Q: The target is a bacterial thymidine kinase, the enzyme that phosphorylates thymidine.

Its sequence: MVSKNHKKIGKLTVIAGPMFSGKTGKLVALVEVFTRMGHKVLTVKPAIDSRYSKNEIYSHDHRKTPALVVDGLSPDHIIDAITQQGVDKVIFDEVQFFDKEKVLEIIRKLKKLGIHVIASGLMYDYMRKPFGATPELMGLADERLELMAVCQKCGNLARHSERVRGGKFQVDVGAADKYIAVCERCHKIYK

The starting 65-residue minibinder: MIKLAILKEENGVDGAMEDEDGNEVFARAEFDEDGKPTLQRSSYDDPLEKRLAKALEKVVKEYLK

Structure prediction before any mutation:
């Protein structure tokens, strides 16, 4: 129950989908539309996905937005860094790469401060196993958007990422060089 | 006072809408191969989202003209 002192708890929105479903482009678009509505928006991304060494995320149409890169900091330090920005909306990109317990704690505390949290990530790893905090966040969400890709084997809607190159660890950061989007029927594990 | 924000993109239109009570929704209309819009909506089906969807379809139709 929200206390009288806070009036309301912030909303949790979760955007999930496989690789190549347009998740990052959706986040950039949301930053733009929410900013046009008068909201202050911060994007946060995990350090592990810093192949580009940039404090930004990009969409296919060359739009970009600044992002706070988060590495091994404690939840309280991350929360302080976010609230210092004076924002009313926070977007977590690639949420599956954050430490699950830490990001759940951060999100719960940000919501108690009345901040609208948008989390985006992969539901499943390449073996169709739950990936990080994303499935639990989907269960907790006030709003859900499940994006789909086009299955690269049959052209139907795809909900999974198949690893075609690379190792057997759950986390193996890559793109089209390592992954394709596939539907459940076409998906192959161990090939 | 209902707030509406629209963002036109190469292959679609994104939008968000906020009503007087602070309820907020977002959606996207994309063009298919034939130029027909399809809607990508949040997981809830509510009246504000339906209003946003109608606004996006109107924008998409005018954009194609």
């Amino acid at each position: 129950m929200v206390s009288k002192n806070h009036k309301k708890i912030g909303k949790l929105t979760v955007i999930a989908g496989p690789m190549f479903s347009g998740k990052t482009g959706k986040l950039v678009a949301l930053v733009e539309v929410f900013t046009r509505m008068g909201h202050k928006v911060l994007t946060v991304k995990p350090a592990i996905d810093s192949r580009y060494s940039k404090n930004e995320i990009y969409s296919h149409d060359h739009r970009k937005t600044p992002a706070l890169v988060v590495d091994g900091l404690s939840p309280d330090h991350i929360i302080d860094a976010i609230t210092q920005q004076g924002v009313d909306k926070v977007i977590f990109d690639e949420v599956q790469f954050f430490d699950k317990e830490k990001v759940l704690e951060i999100i719960r505390k940000l919501k108690k401060l009345g901040i609208h949290v948008i989390a985006s990530g992969l539901m499943y790893d390449y073996m169709r196993k739950p990936f990080g905090a994303t499935p639990e966040l989907m269960g907790l969400a006030d709003e859900r958007l499940e994006l789909m890709a086009v299955c690269q084997k049959c052209g139907n809607l795809a909900r999974h990422s198949e690893r075609v190159r690379g190792g057997k660890f759950q986390v193996d950061v890559g793109a089209a060089d390592k992954y394709i989007a596939v539907c459940e029927r076409c998906h192959k594990i161990y090939k | 006072m209902i707030k509406l924000a629209i963002l036109k993109e190469e292959n679609g239109v994104d939008g968000a809408m906020e009503d007087e009570d602070g309820n907020e929704v977002f959606a996207r209309a994309e063009f298919d191969e034939d130029g027909k819009p399809t809607l990508q909506r949040s997981s809830y089906d509510d009246p504000l989202e339906k209003r946003l969807a109608k606004a996006l379809e109107k924008v998409v139709k005018e954009y194609l003209k």

Where does the binder sit?

A: Its strands lie against a target helix and the neighboring strands, where hydrophobic target residues such as L30, V33, F34 and M37 are bordered by basic ones. All structures and binding outcomes here are computational estimates, with no measurement behind them.

Q: With that design as the baseline, what does E9R/F26A/R41K do?

A: It is expected to hurt. In the baseline, binder E9 on strand 1 forms a salt bridge with target R63, F26 on strand 3 rests against target T13 and L30, and R41 on strand 4 grazes target L145. The variant cannot be placed reliably, plausibly because it reverses a paired charge and removes a packing ring.

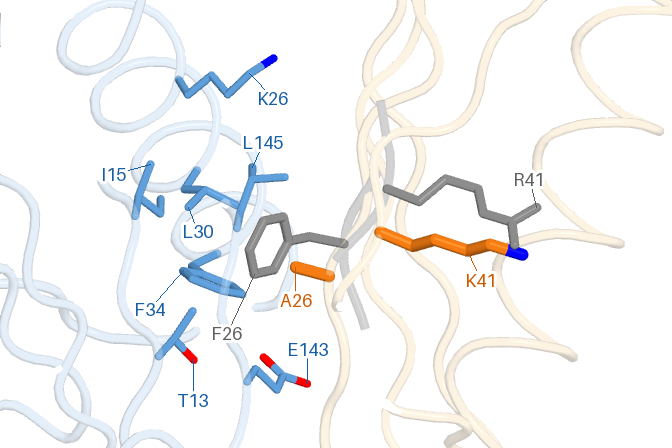
F26A/R41K near target T13, L30 and L145, with old side chains gray, new ones orange and target residues blue. Here and below, any dashes link polar atoms that lie close in one sampled model; the text counts only contacts that most of the models share.

Q: What about E9Q/A27D?

A: Predicted affinity decreases, and no dependable pose emerges. Neutral glutamine cannot keep the salt bridge to target R63. Binder A27 has no stable target contact, but aspartate generally suits strands poorly, so either mutation could be responsible.

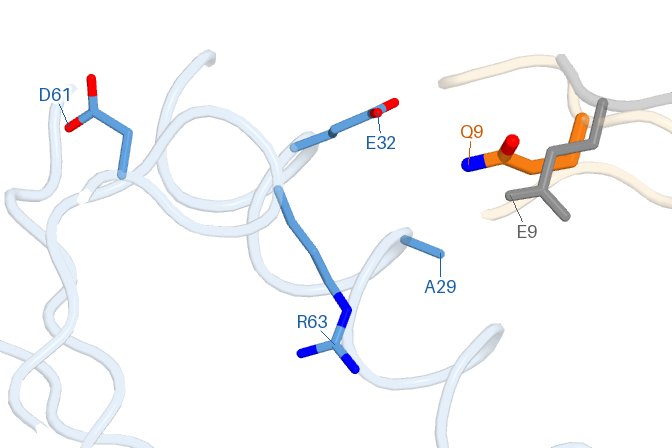
E9Q beside target E32, D61 and R63.

Q: And A5G/E18Q/S43R?

A: Predicted affinity is about unchanged, so the baseline stays. Binder A5 sits against target V33, R36 and M37, whereas glycine only brushes V33 and M37. On strand 2, Q18 trades glutamate's packing on target M37 and hydrogen bond to H39 for faint contacts. Binder A16 loses target V33, and loop position 43 remains unengaged. These contacts seem to tolerate some thinning.

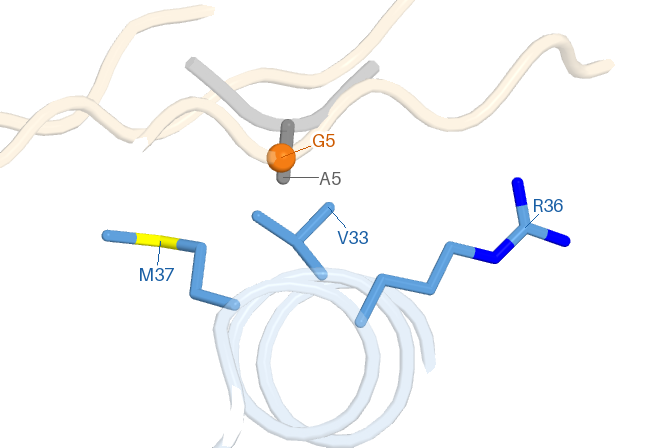
A5G beside target V33, R36 and M37.

Q: How does E24I/F26R fare?

A: It is predicted to bind more weakly, with no convincing placement. Binder E24, on strand 3, hydrogen-bonds to target H39 and pairs with K89, neither of which an isoleucine side chain can do. Arginine at binder position 26 would also bring charge against hydrophobic target L30.

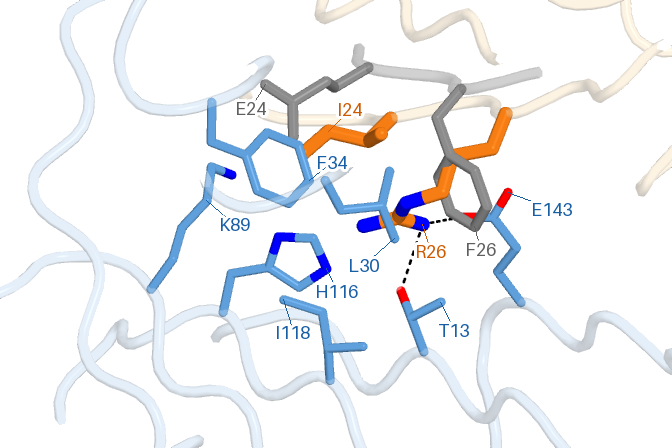
E24I/F26R among target T13, L30, F34 and K89.

Q: What happens with E9Y/F26M?

A: This step is expected to reduce affinity, and its pose is uncertain. Tyrosine lacks the charge that pairs with target R63. Methionine stays hydrophobic, but its flexible chain may cover target T13 and L30 less well than a flat ring.

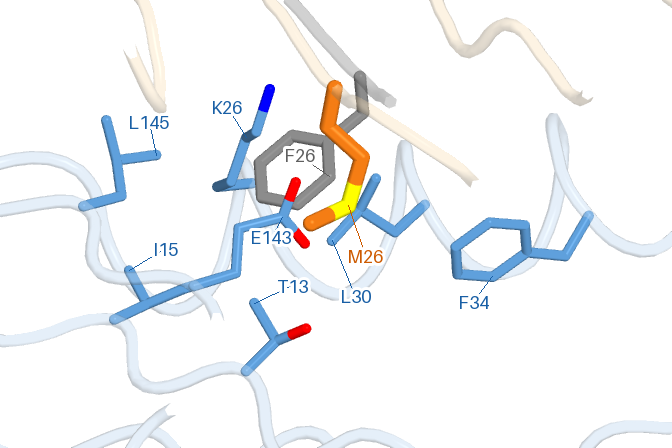
F26M near target T13, I15, L30 and F34.

Q: And K8Q/A27Q/R41L?

A: It is expected to hurt. Binder K8 and A27 have no lasting target contacts, and R41 only skims target L145, so the contacts do not explain why the variant lacks a reliable pose.

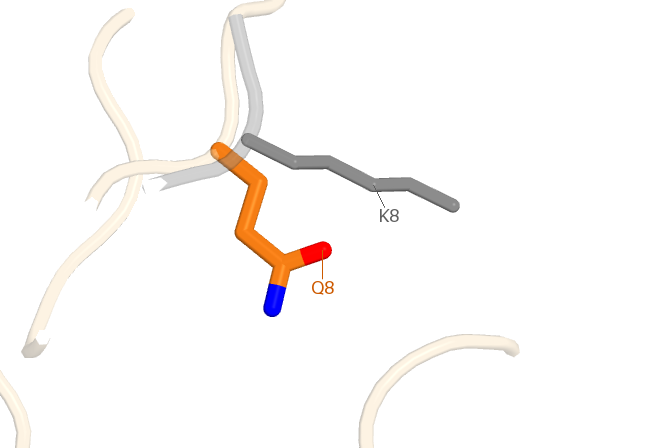
K8Q, with no target residue close enough to draw.

Q: What does K8D/A16Y do?

A: Predicted affinity decreases, leaving the placement unresolved. Binder A16, on strand 2, nestles against target V33, F34 and M37, where tyrosine may be too bulky. The charge reversal at noncontacting binder position 8 could also contribute.

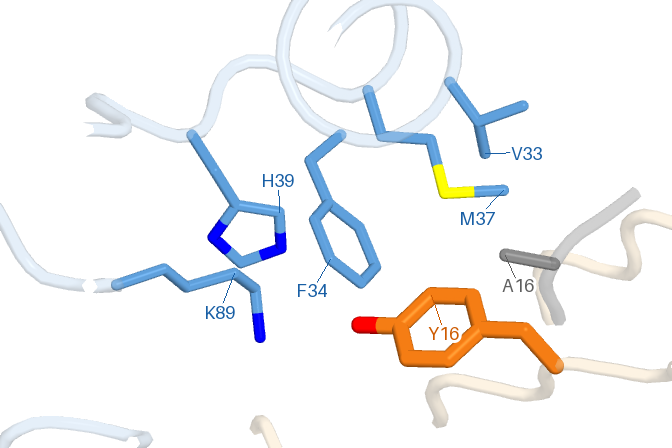
A16Y against target V33, F34 and M37.

Q: How about K3R/L7K?

A: Weaker binding is predicted, without a trustworthy pose. On strand 1, binder K3 only brushes target M37, while L7 lies against target A29 and E32. Lysine might seem a good partner for that glutamate, but leucine's branched, nonpolar surface may matter more.

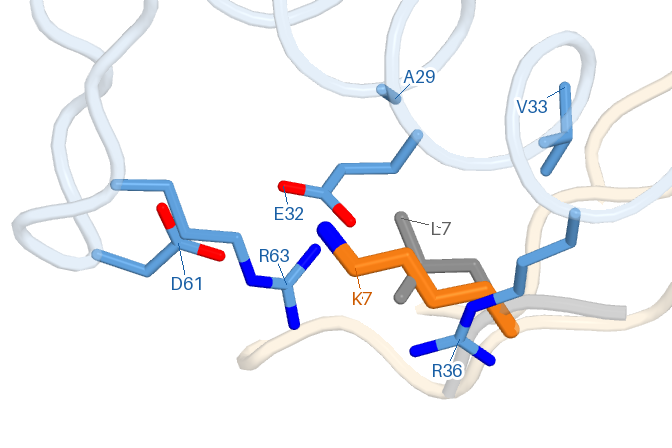
L7K overlaid on the baseline pose, near target A29, E32 and R36.

Q: And L7E/F26E/S43D?

A: This is expected to reduce affinity, and no clear pose results. In the baseline arrangement, binder E7 would face acidic target E32, and E26 would put a carboxylate against target L30. Repulsion and buried charge are plausible costs, while binder S43 has no steady contact to lose.

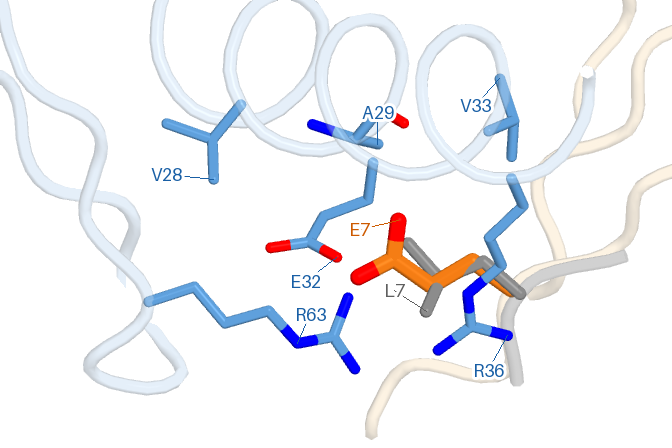
L7E overlaid on the baseline pose, near target A29, E32 and V33.

Q: What comes of K8W/F26L/R28L?

A: It is predicted to bind more weakly. Binder K8 makes no consistent contact, and R28, on strand 3, just reaches target K26. Leucine may fill F26's place against target T13 and L30 incompletely, though without a reliable pose the cause remains open.

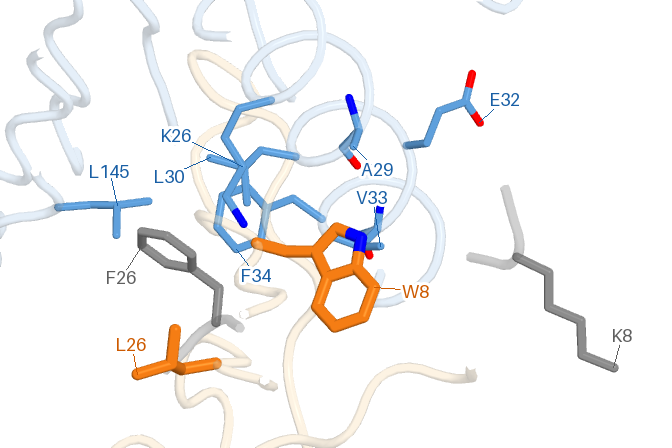
K8W/F26L overlaid on the baseline pose, with target K26, L30 and F34.

Q: What about E9R/E24Y?

A: Predicted affinity decreases, and the binder has no settled placement. Both mutations remove acids that pair with the target, at R63 and K89 respectively, which suggests that complementing this basic border matters.

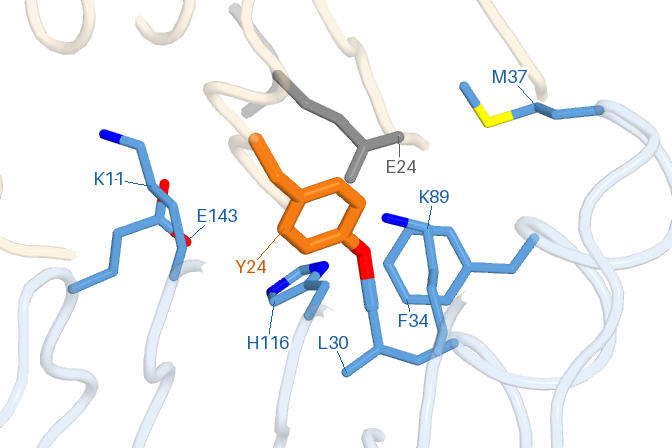
E24Y near target K11, F34, M37 and K89.

Q: And D14T/R28F?

A: This step is expected to enhance affinity greatly, and it becomes the baseline. On strand 2, binder T14 gives up aspartate's salt bridge to target K26, keeps contact with A29 and adds V33. Where arginine only grazes target K26, binder F28 packs against K26, L30 and L145.

Elsewhere, binder F26 gains target I15 and binder E30 pairs with target K26, while binder A5 loses target R36 and E9 loses its bridge to target R63. Broader hydrophobic coverage probably outweighs these losses, though neither mutation can be credited alone.

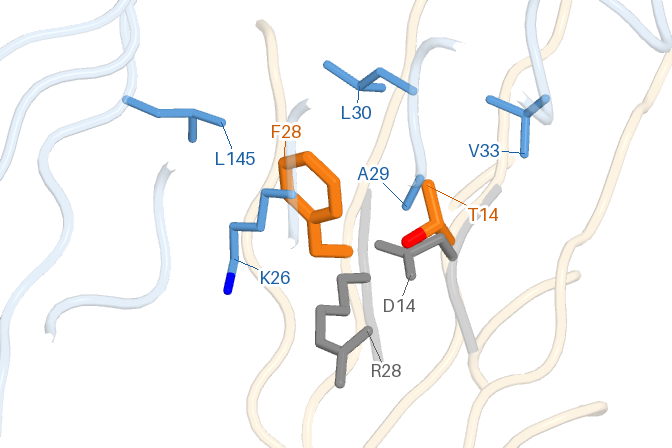
D14T/R28F against target K26, A29, L30, V33 and L145.

Q: What does R41M/S43N/E57K do from there?

A: It is expected to help, and all three mutations carry forward. Binder M41, like arginine, only skims target L145, and K57 on the binder's helix remains unengaged. Loop residue N43 now meets target E143, where serine has no steady contact.

Binder E9 regains target R63, E18 packs against target M37, and E24 adds a salt bridge to target K11. Packing of binder A16 on target V33 and E24 on target F34 is lost. The benefit may partly reflect a small shift across the interface.

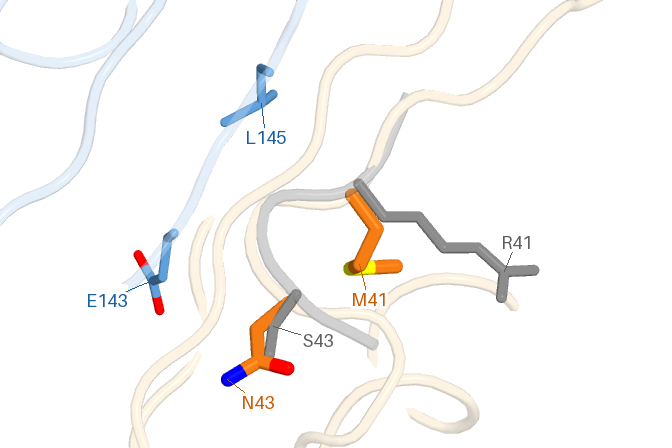
R41M/S43N beside target E143 and L145.

Q: How does E30K/D46S/V59A fare?

A: It is predicted to bind more tightly and becomes the baseline. On strand 3, binder K30 loses glutamate's salt bridge to target K26 and finds no stable partner, but binder E9 takes up that lysine. Binder T14 gains target L30 and F28 gains target L147, while E18 loses its packing on target M37. Binder positions 46, in a loop, and 59, in the helix, have no steady target contact before or after, so the gain seems indirect.

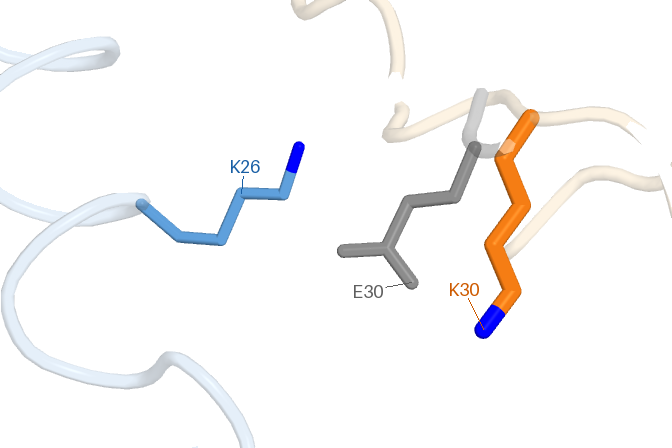
E30K beside target K26.

Q: And A16V/F26W/F28M?

A: Predicted affinity decreases sharply, so the baseline stays. Binder V16 adds target V33, but the larger W26 loses target T13, and M28 keeps only target K26 and L30, giving up I15, L145 and L147. Binder K3, E9 and T14 also lose their links to target M37, K26 and L30, respectively. New packing by binder E18 and Q40 apparently cannot compensate. Poorer reach into the target's strands is a plausible cause.

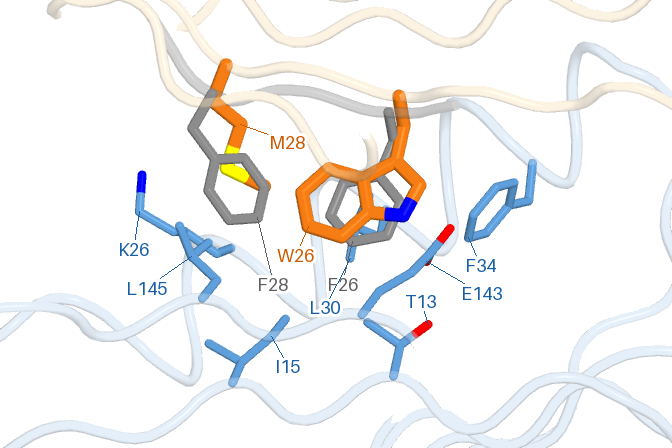
F26W/F28M among target T13, I15, K26, L30 and L145.

Q: What about A5R/E24K/F28L?

A: It is predicted to bind far more weakly, with no credible pose. Arginine may crowd alanine's spot against target V33, R36 and M37. Binder K24 would face target K11 and K89 with a like charge, and leucine probably cannot match F28's reach across target I15, L145 and L147.

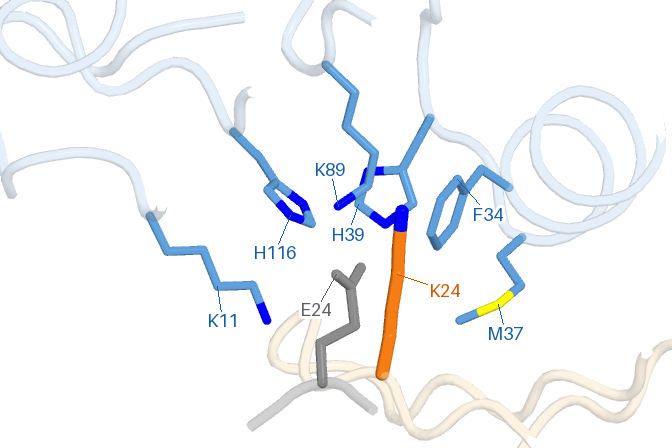
E24K overlaid on the baseline pose, near target K11, H39 and K89.

Q: Which design comes out best overall?

A: The one carrying D14T/R28F/E30K/R41M/S43N/D46S/E57K/V59A. It is predicted to bind far more tightly than the start, and its interface is modelled with confidence.

Its sequence: MIKLAILKEENGVTGAMEDEDGNEVFAFAKFDEDGKPTLQMSNYDSPLEKRLAKALKKAVKEYLK

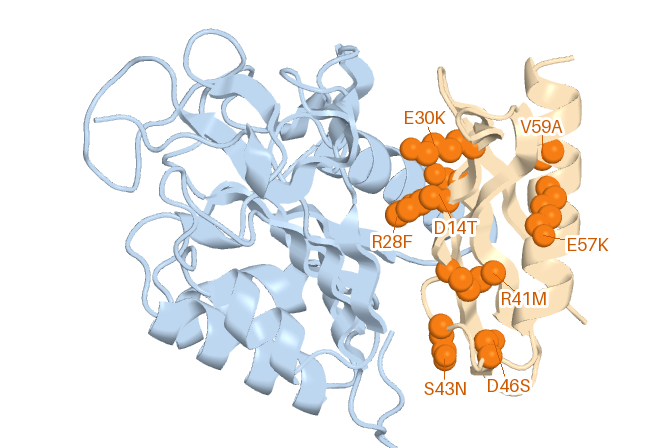
The final complex, with the target pale blue, the binder pale orange and side chains that differ from the start as orange spheres.

Q: What does this target want from a binder?

A: The predictions favor a hydrophobic center with acidic edges. Phenylalanines at binder positions 26 and 28 cover target I15, L30 and L145. Compact A5, T14 and A16, together with L7, fit along the target helix, where binder I6 adds a backbone hydrogen bond to target R36. At the edges, binder E9 pairs with target K26 and R63, and E24 with target K11 and K89.

They disfavor charge at binder positions 7 and 26, bulk at 16, replacing either phenylalanine, and removing the acids at 9 and 24, whereas those at 14 and 30 appear dispensable. Because every step combines mutations, each positional preference remains an inference.